# Side-chain changes in a minibinder against a UDP-N-acetylglucosamine 2-epimerase domain

## The starting design

The starting design was a 68-residue minibinder with three helices, the second of which lay across the target, a chordate UDP-N-acetylglucosamine 2-epimerase domain-containing protein. All structures and binding outcomes here were computed rather than measured.

Target sequence: MLQHLNIQKAQERYNLRMQRCREKMERKHTTEVNQCKRKVRVCVATCNRADYSKLAPIMFGIKNNPEEFELEVVVLGSHLIDDYGNTFRMIEQDDFDIGSKLHTIVRGEDEAAMVESVGLALVKLPDVLQRLSPDILVVHGDRFDALALATAAALMNIRILHLEGGEVSGTIDDSIRHAISKLAHYHACCTCRAEQHLIAMCEDHSRILLAGCPS

Starting binder sequence: MSIVELVRRLKEKYGVEDPIDVFFITVIVTQLAISLDTVDGPELSEEAIREIEKRFKKIFEKYLEANQ

The two are predicted to dock like this:
Amino acid sequence: MLQHLNIQKAQERYNLRMQRCREKMERKHTTEVNQCKRKVRVCVATCNRADYSKLAPIMFGIKNNPEEFELEVVVLGSHLIDDYGNTFRMIEQDDFDIGSKLHTIVRGEDEAAMVESVGLALVKLPDVLQRLSPDILVVHGDRFDALALATAAALMNIRILHLEGGEVSGTIDDSIRHAISKLAHYHACCTCRAEQHLIAMCEDHSRILLAGCPS
Amino acid sequence: MSIVELVRRLKEKYGVEDPIDVFFITVIVTQLAISLDTVDGPELSEEAIREIEKRFKKIFEKYLEANQ
């Protein structure tokens, strides 16, 4: 009984959050017609070199349109690890300002270290997300760091765009990828099959942007 | 023309005023440019622009039909 009640309460909060998000978008349209235009605050969080390569084009599109957007860059994960090459420097070399650097990786070679790293990210993210107050968070991929990002943002009622959701590789990463997608509000996917998988997960078809992936 | 200039053109063509919708125009355009391997310089070719606009229409019309 108590476990079933907890699940129902969680579902009711999710449904209410989705409804509030839709009502805010409708109200935003009306308000902006009547007032000075407000920029959208976009937070892009990047956890490693591989996901940065996928996030960078959107980041440039946002940065190069300062009349519409403010870009906030959060760096965590292996970007901040010397043994992995301090890849946050690539982001600085591309002339992005990094607003927050979060040391979230617990050293280890096993699953326990990954779990502890998720926990540490969840502890550190609320202060950052509260301070940044983004209108939307962009996350990529299927890594445990991105799961922590999506979890924190969802619980803080921040809209999430998930890039490269819906793929199936046959590994545990599939479950993480799908979990991130279920927490996200919007999706950009690469293939028709990924789109079908997102629809099958009960994501809103109108919020799935199938644009393709070249590789 | 640049990606930002193409985003402005599409914003105007579809009568988009909400900056959230401009954000999704930006997402679609950048992802299409990558998918078509057309970001090989500071400007998009006429050929790339036509192909991006064609694919953009299908994606963005679906987005707009959400009646949000």

On binder helix 2, F23 sat in a hydrophobic pocket formed by target V42, I62, F69, I136, V138 and L161. Helix 1 rested its V4 against target N64 and N65 and paired its K11 with target E68. Helix 3 ran beside the target segment from H205 to A211.

Each design was built on and compared with the template, meaning the best design up to that point.

## V22→G and F23→W

Binder V22 had touched target E68 and F69, while F23 filled the pocket. With V22→G and F23→W, the modelled complex seemed far more loosely bound.

The binder adopted a different pose, with W23 against target K54, I58, H140, L163, E164, C190 and A211, and G22 only grazing target A211. Tryptophan may have been too bulky for the pocket, and glycine may have weakened the helix, but their effects were not separated.

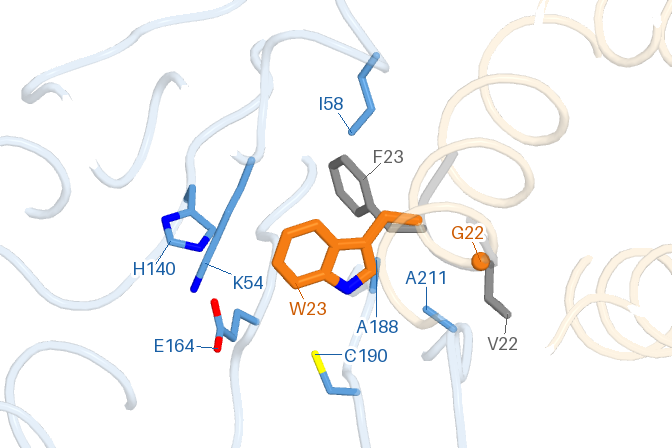
V22→G and F23→W near target K54, I58 and H140, with the template overlaid on this design's pose, old side chains in gray, new ones in orange and target residues in blue. Here and below, any dashes link polar atoms that lie close in one sampled model; only those that persist from model to model count as bonds in the text.

## T26→K and T30→V

Binder T26 had rested on target G61 and F69, and binder T30 on target P57. After T26→K and T30→V, predicted affinity was greatly diminished versus the template.

No reliable placement of the binder emerged, so there were no new contacts to interpret. A long, charged lysine plausibly fitted poorly where threonine lay close to the target, although the valine may also have contributed.

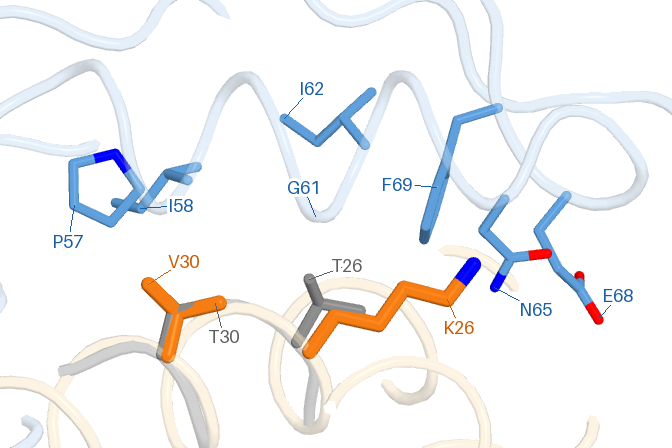
T26→K and T30→V overlaid on the template's pose, beside target P57, G61 and F69.

## F23→Y

This change added a hydroxyl to the binder ring lying among target V42, I62, F69 and their pocket neighbours. By prediction, F23→Y left the binder holding the target far less tightly.

The binder settled differently, and Y23 met target L163, A188 and A211. The nonpolar pocket likely offered neither room nor a hydrogen-bond partner for the hydroxyl, which is costly to remove from water.

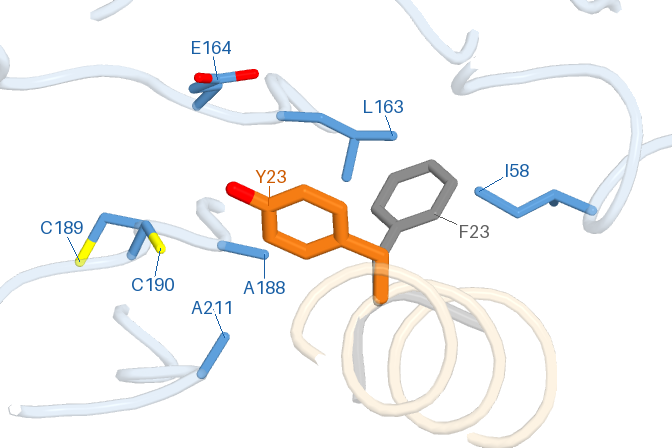
F23→Y near target L163, A188 and A211, with the template overlaid on this design's pose.

## F23→I and I59→F

Binder F23 had occupied the pocket, and I59 on helix 3 had lain against target L209, L210 and A211. When F23→I and I59→F were made, computed binding went down sharply.

The binder's position became uncertain. Isoleucine is shorter than phenylalanine and branches near the backbone, so it may have left the pocket partly empty, but this design alone could not assign the loss to either change.

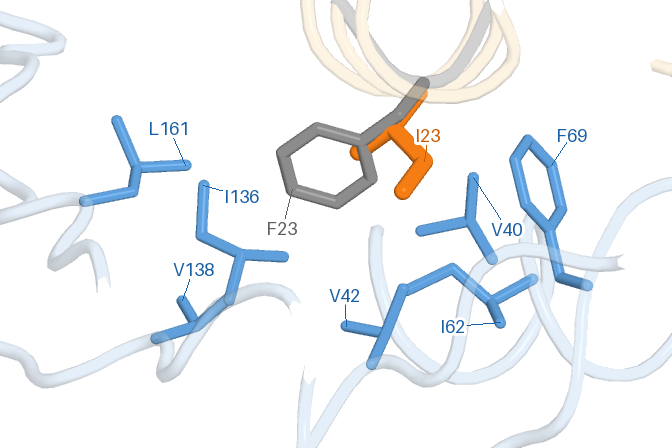
F23→I overlaid on the template's pose, among target V42, I62, F69 and I136.

## I59→F

Here only binder I59, the neighbour of target L209, L210 and A211, was replaced. Given I59→F, binding was expected to be much diminished.

The pose shifted and F59 found no consistent partner. Binder K62 lost its hydrogen bond to the backbone of target I208, while binder D18 gained contact with target M18. The larger ring probably could not fit where isoleucine had, disturbing the seating of helix 3.

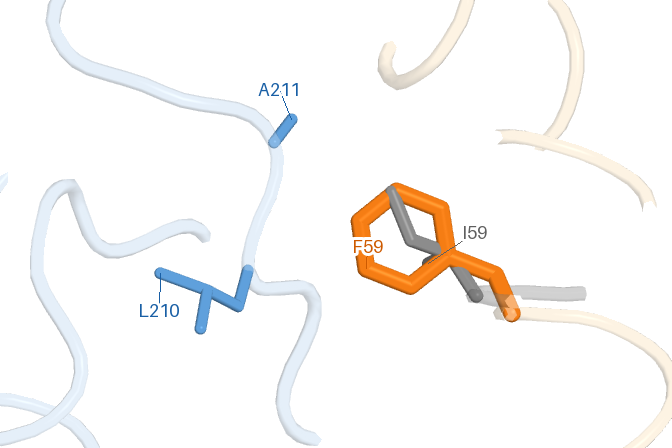
I59→F near target L210 and A211, with the template overlaid on this design's pose.

## Q31→E and L32→E

Binder Q31 had only brushed target I58, A211 and G212, while binder L32 leaned on target A211. Set against the template, Q31→E with L32→E was predicted to be far worse.

Both glutamates touched target A211, and E32 hydrogen-bonded to the backbone of target G212. Binder I20 picked up target R159, but binder I59 lost target L209 and binder K62 lost its bond to target I208. The new contacts may not have repaid the cost of partly burying negative charge.

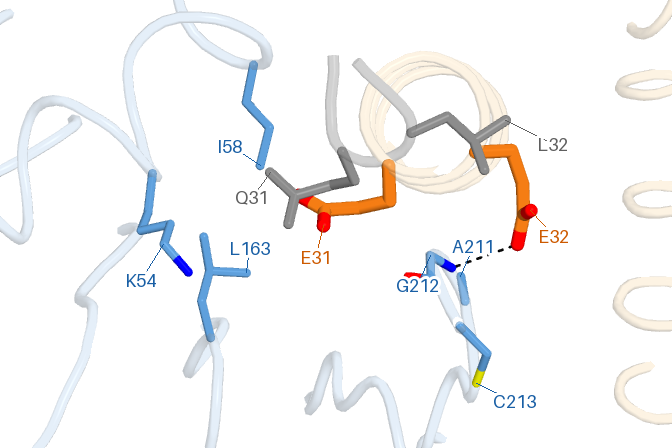
Q31→E and L32→E beside target I58, A211 and G212.

## K62→H and Y63→Q

Binder K62 had formed a salt bridge with target E195 and hydrogen bonds to target H205 and the I208 backbone. Binder Y63 had covered target L209. With K62→H and Y63→Q, the predicted complex seemed more loosely bound.

In a shifted pose, H62 kept only target H205. Q63 still touched target L209 and bonded to the I208 backbone, while binder I59 slipped off L209. Histidine is shorter than lysine and mostly neutral, so the missing salt bridge was a plausible cause, though neither change was tested alone.

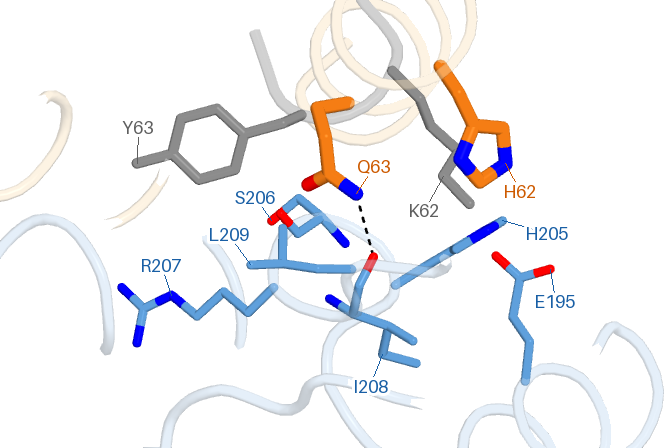
K62→H and Y63→Q near target E195, H205, I208 and L209, with the template overlaid on this design's pose.

## L32→R

Binder L32 had made a nonpolar contact with target A211. With L32→R in place, computed affinity stood far below that of the template.

R32 stayed against target A211 and bonded to the C213 backbone, and binder V27 gained target L209. However, binder V4 lost target N65, and binder K62 lost its salt bridge to target E195 and its packing against H205. Accommodating a long, charged side chain here may have strained the interface elsewhere.

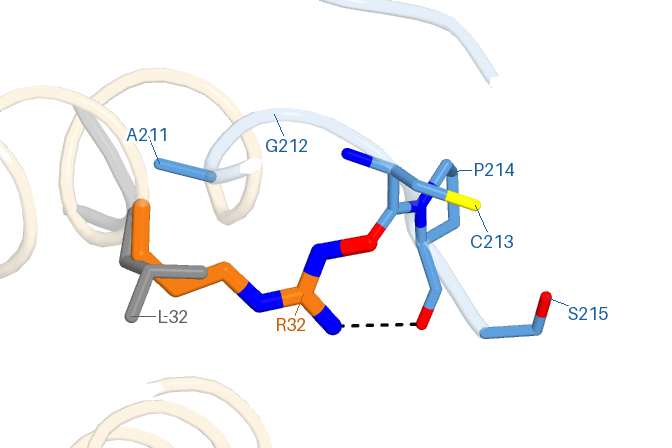
L32→R beside target A211, G212 and C213.

## F23→Y and I34→V

Binder F23 had sat in the pocket, and binder I34 against target P57 and P214. In the model, F23→Y with I34→V left the binder gripping the target much less tightly.

No dependable pose was found. Tyrosine had already caused a large predicted loss by itself, so this design said little about the smaller valine.

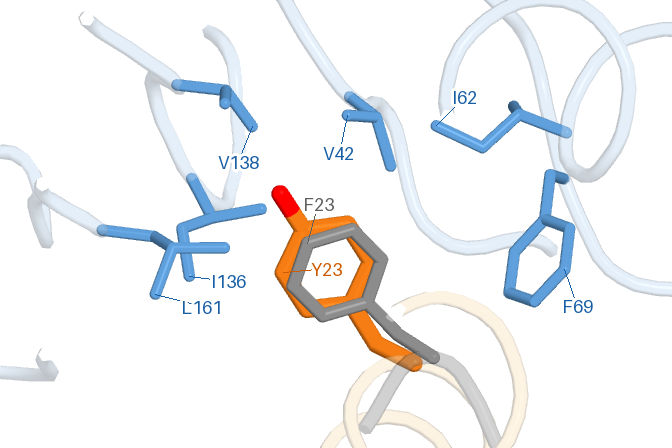
F23→Y overlaid on the template's pose, among target V42, F69, V138 and L161.

## F24→H

Binder F24 had spanned target Y186 and L209. When F24→H was made, predicted binding went down.

H24 kept target Y186 but not L209, which binder V27 now touched. Binder K62 also lost its bond to the target I208 backbone. The smaller, more polar ring probably covered this hydrophobic patch less well.

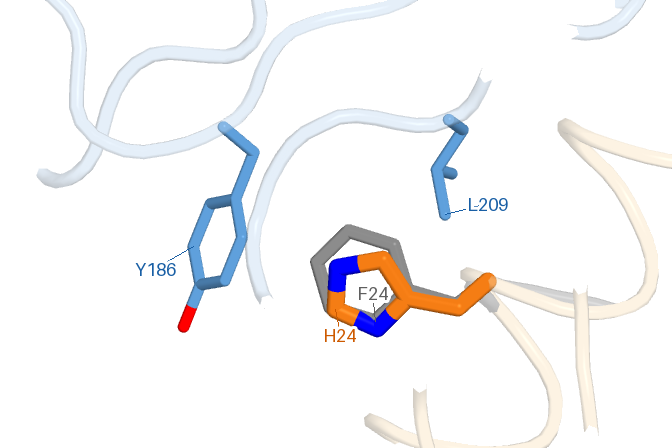
F24→H beside target Y186 and L209, with the template overlaid on this design's pose.

## D18→F and I59→V

Binder D18, in the loop before helix 2, had no regular target partner, whereas I59 had touched target L209, L210 and A211. Given D18→F and I59→V, greatly diminished binding was expected.

The binder could not be placed with confidence, so contacts did not explain the result. Aspartate often caps the start of a helix, and valine offers less packing surface than isoleucine, so either change could have mattered.

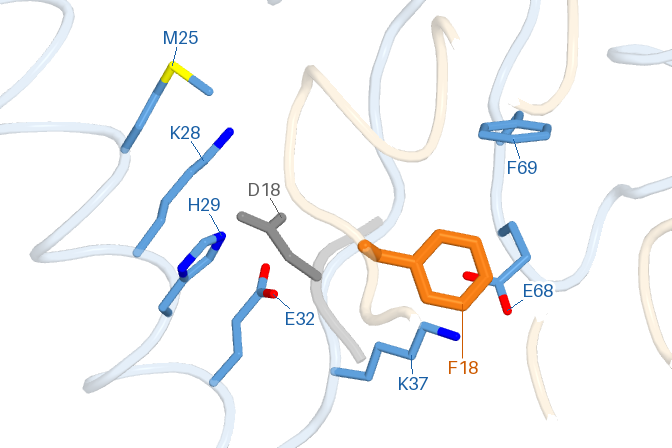
D18→F overlaid on the template's pose, with target M25, K28, H29 and F69.

## R8→L

Binder R8, on helix 1, had made no lasting contact with the target. Compared with the template, R8→L came out about equivalent in predicted binding, and it was not carried forward.

L8 only skimmed target N65. The position seemed too peripheral for the exchange of a charge for a hydrophobic group to matter much.

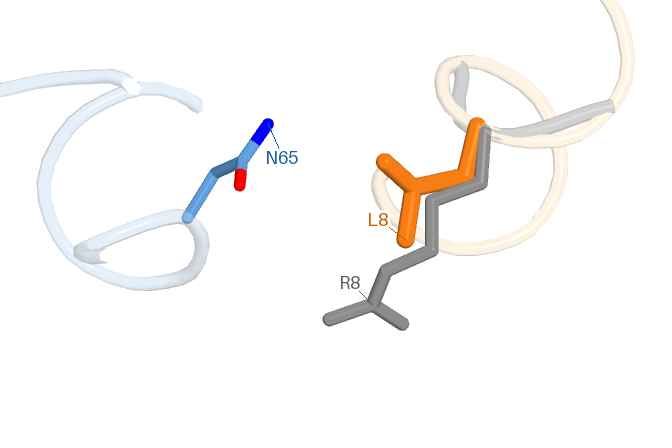
R8→L near target N65, with the template overlaid on this design's pose.

## L32→D and S35→I

Binder L32 and S35 had touched target A211 and G212, respectively. With L32→D and S35→I, the computed complex seemed much more loosely bound.

The prediction gave no trustworthy arrangement of the two chains. A penalty for aspartate would fit the other designs with a charge at binder position 32, but the bulkier isoleucine could also have crowded the target loop.

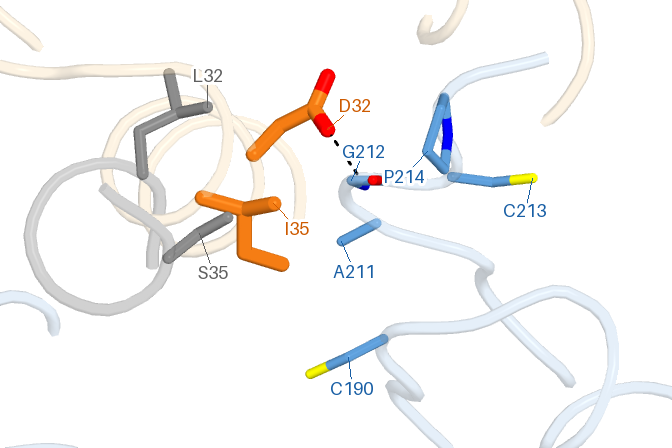
L32→D and S35→I beside target A211, G212 and C213.

## F23→M

This change put a flexible, nonpolar chain in place of the binder ring that had touched target V42, I62, F69, I136, V138 and L161. After F23→M, modelled affinity was greatly reduced relative to the template.

M23 reached only target V42, F69 and I136. The pose shifted, separating binder I59 from target L209 and breaking the bond from binder K62 to target I208. Hydrophobicity alone appeared insufficient, and the variants at this position together suggested a pocket matched to phenylalanine's shape.

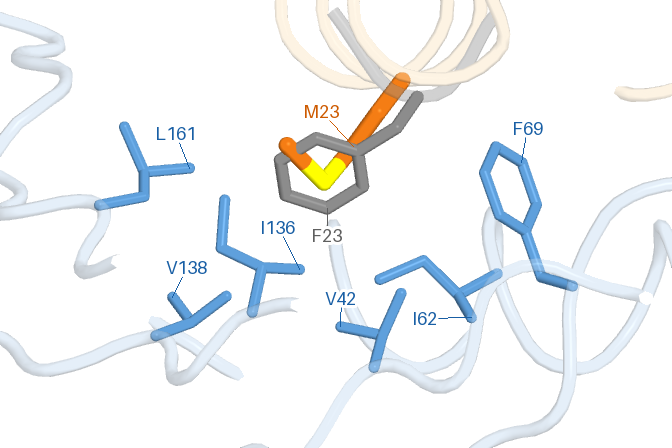
F23→M among target V42, I62, F69, I136, V138 and L161.

## I3→R

Binder I3, near the start of helix 1, had lacked a stable target contact. According to the prediction, I3→R left the binder holding the target more tightly, and this design became the template.

R3 hydrogen-bonded to the backbone of target P57. Arginine's length probably let it reach a carbonyl from the rim, where its charge could remain hydrated and no existing contact had to be surrendered.

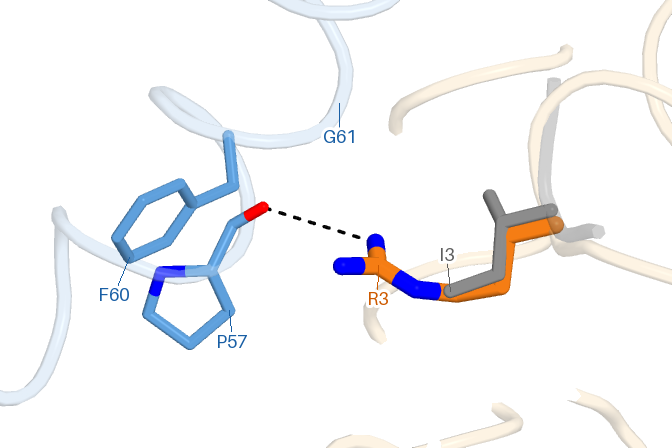
I3→R beside target P57, F60 and G61.

## I20→F and A66→G

In the template carrying R3, binder I20 had touched target I136, and binder A66 had scarcely reached target S206. When I20→F and A66→G were made, predicted binding went up, and both changes were kept.

F20 nestled among target Y14, V40, I136, R159 and Y186, and its backbone hydrogen-bonded to Y14. Binder D18 also touched and bonded to target Y14. On helix 3, the backbones of G66 and Y63 bonded to target R207. The ring likely filled space that isoleucine had left open, while glycine may have let the helix end approach more closely. Their separate contributions remained unknown.

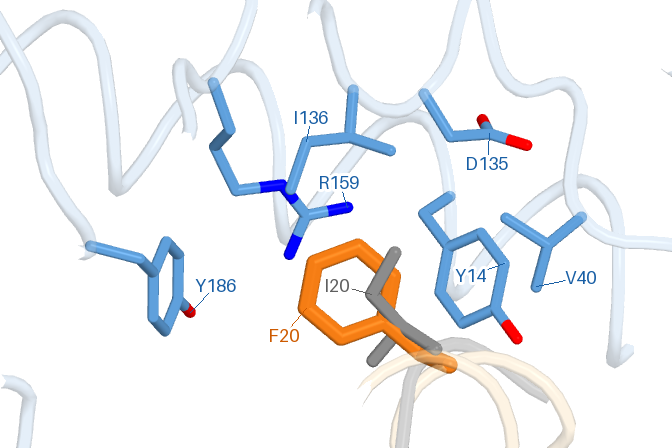
I20→F among target Y14, V40, I136, R159 and Y186.

## The design with I3→R, I20→F and A66→G

The best design overall carried these three changes. It was predicted to bind far better than the starting design, and its interface was modelled with confidence.

Final binder sequence: MSRVELVRRLKEKYGVEDPFDVFFITVIVTQLAISLDTVDGPELSEEAIREIEKRFKKIFEKYLEGNQ

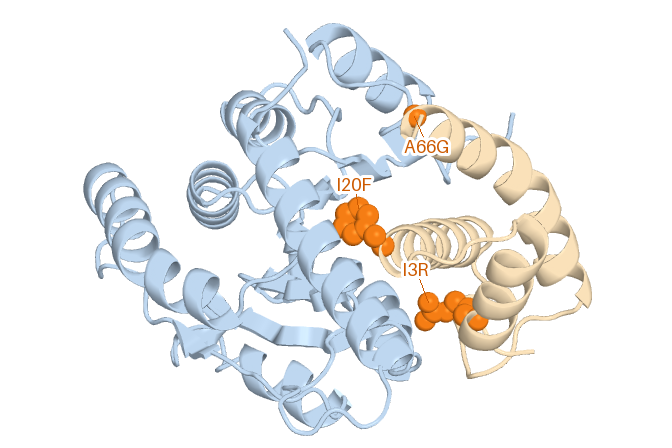
The whole final complex, with the target in pale blue, the binder in pale orange and the changes I3→R, I20→F and A66→G marked by orange spheres.

## What the target wanted from a binder

The predictions favored a hydrophobic helix 2 anchored by phenylalanine at binder position 23, in the pocket around target V42, I62 and F69. Tyrosine and methionine each fared much worse there, as did the paired changes containing tryptophan or isoleucine. Phenylalanine was preferred to histidine at binder position 24, leucine to arginine at 32, and isoleucine to phenylalanine at 59, all facing the target's largely nonpolar L209 to A211 stretch.

Around that core, the predictions favored arginine at binder position 3, reaching the target P57 backbone, and the combination of an aromatic ring at 20 near target Y14 with glycine at 66 near target R207. Keeping the small T26 and T30 and the long, positive K62 of the binder also looked preferable, although that evidence came from paired changes.

The changes to avoid, by these predictions, were those that altered the anchor, put charge at binder position 32 or added bulk at 59. Several weaker designs gained a local hydrogen bond while helix 3 lost contacts with target E195, I208 or L209, so a new contact was best judged alongside what happened across the rest of the interface.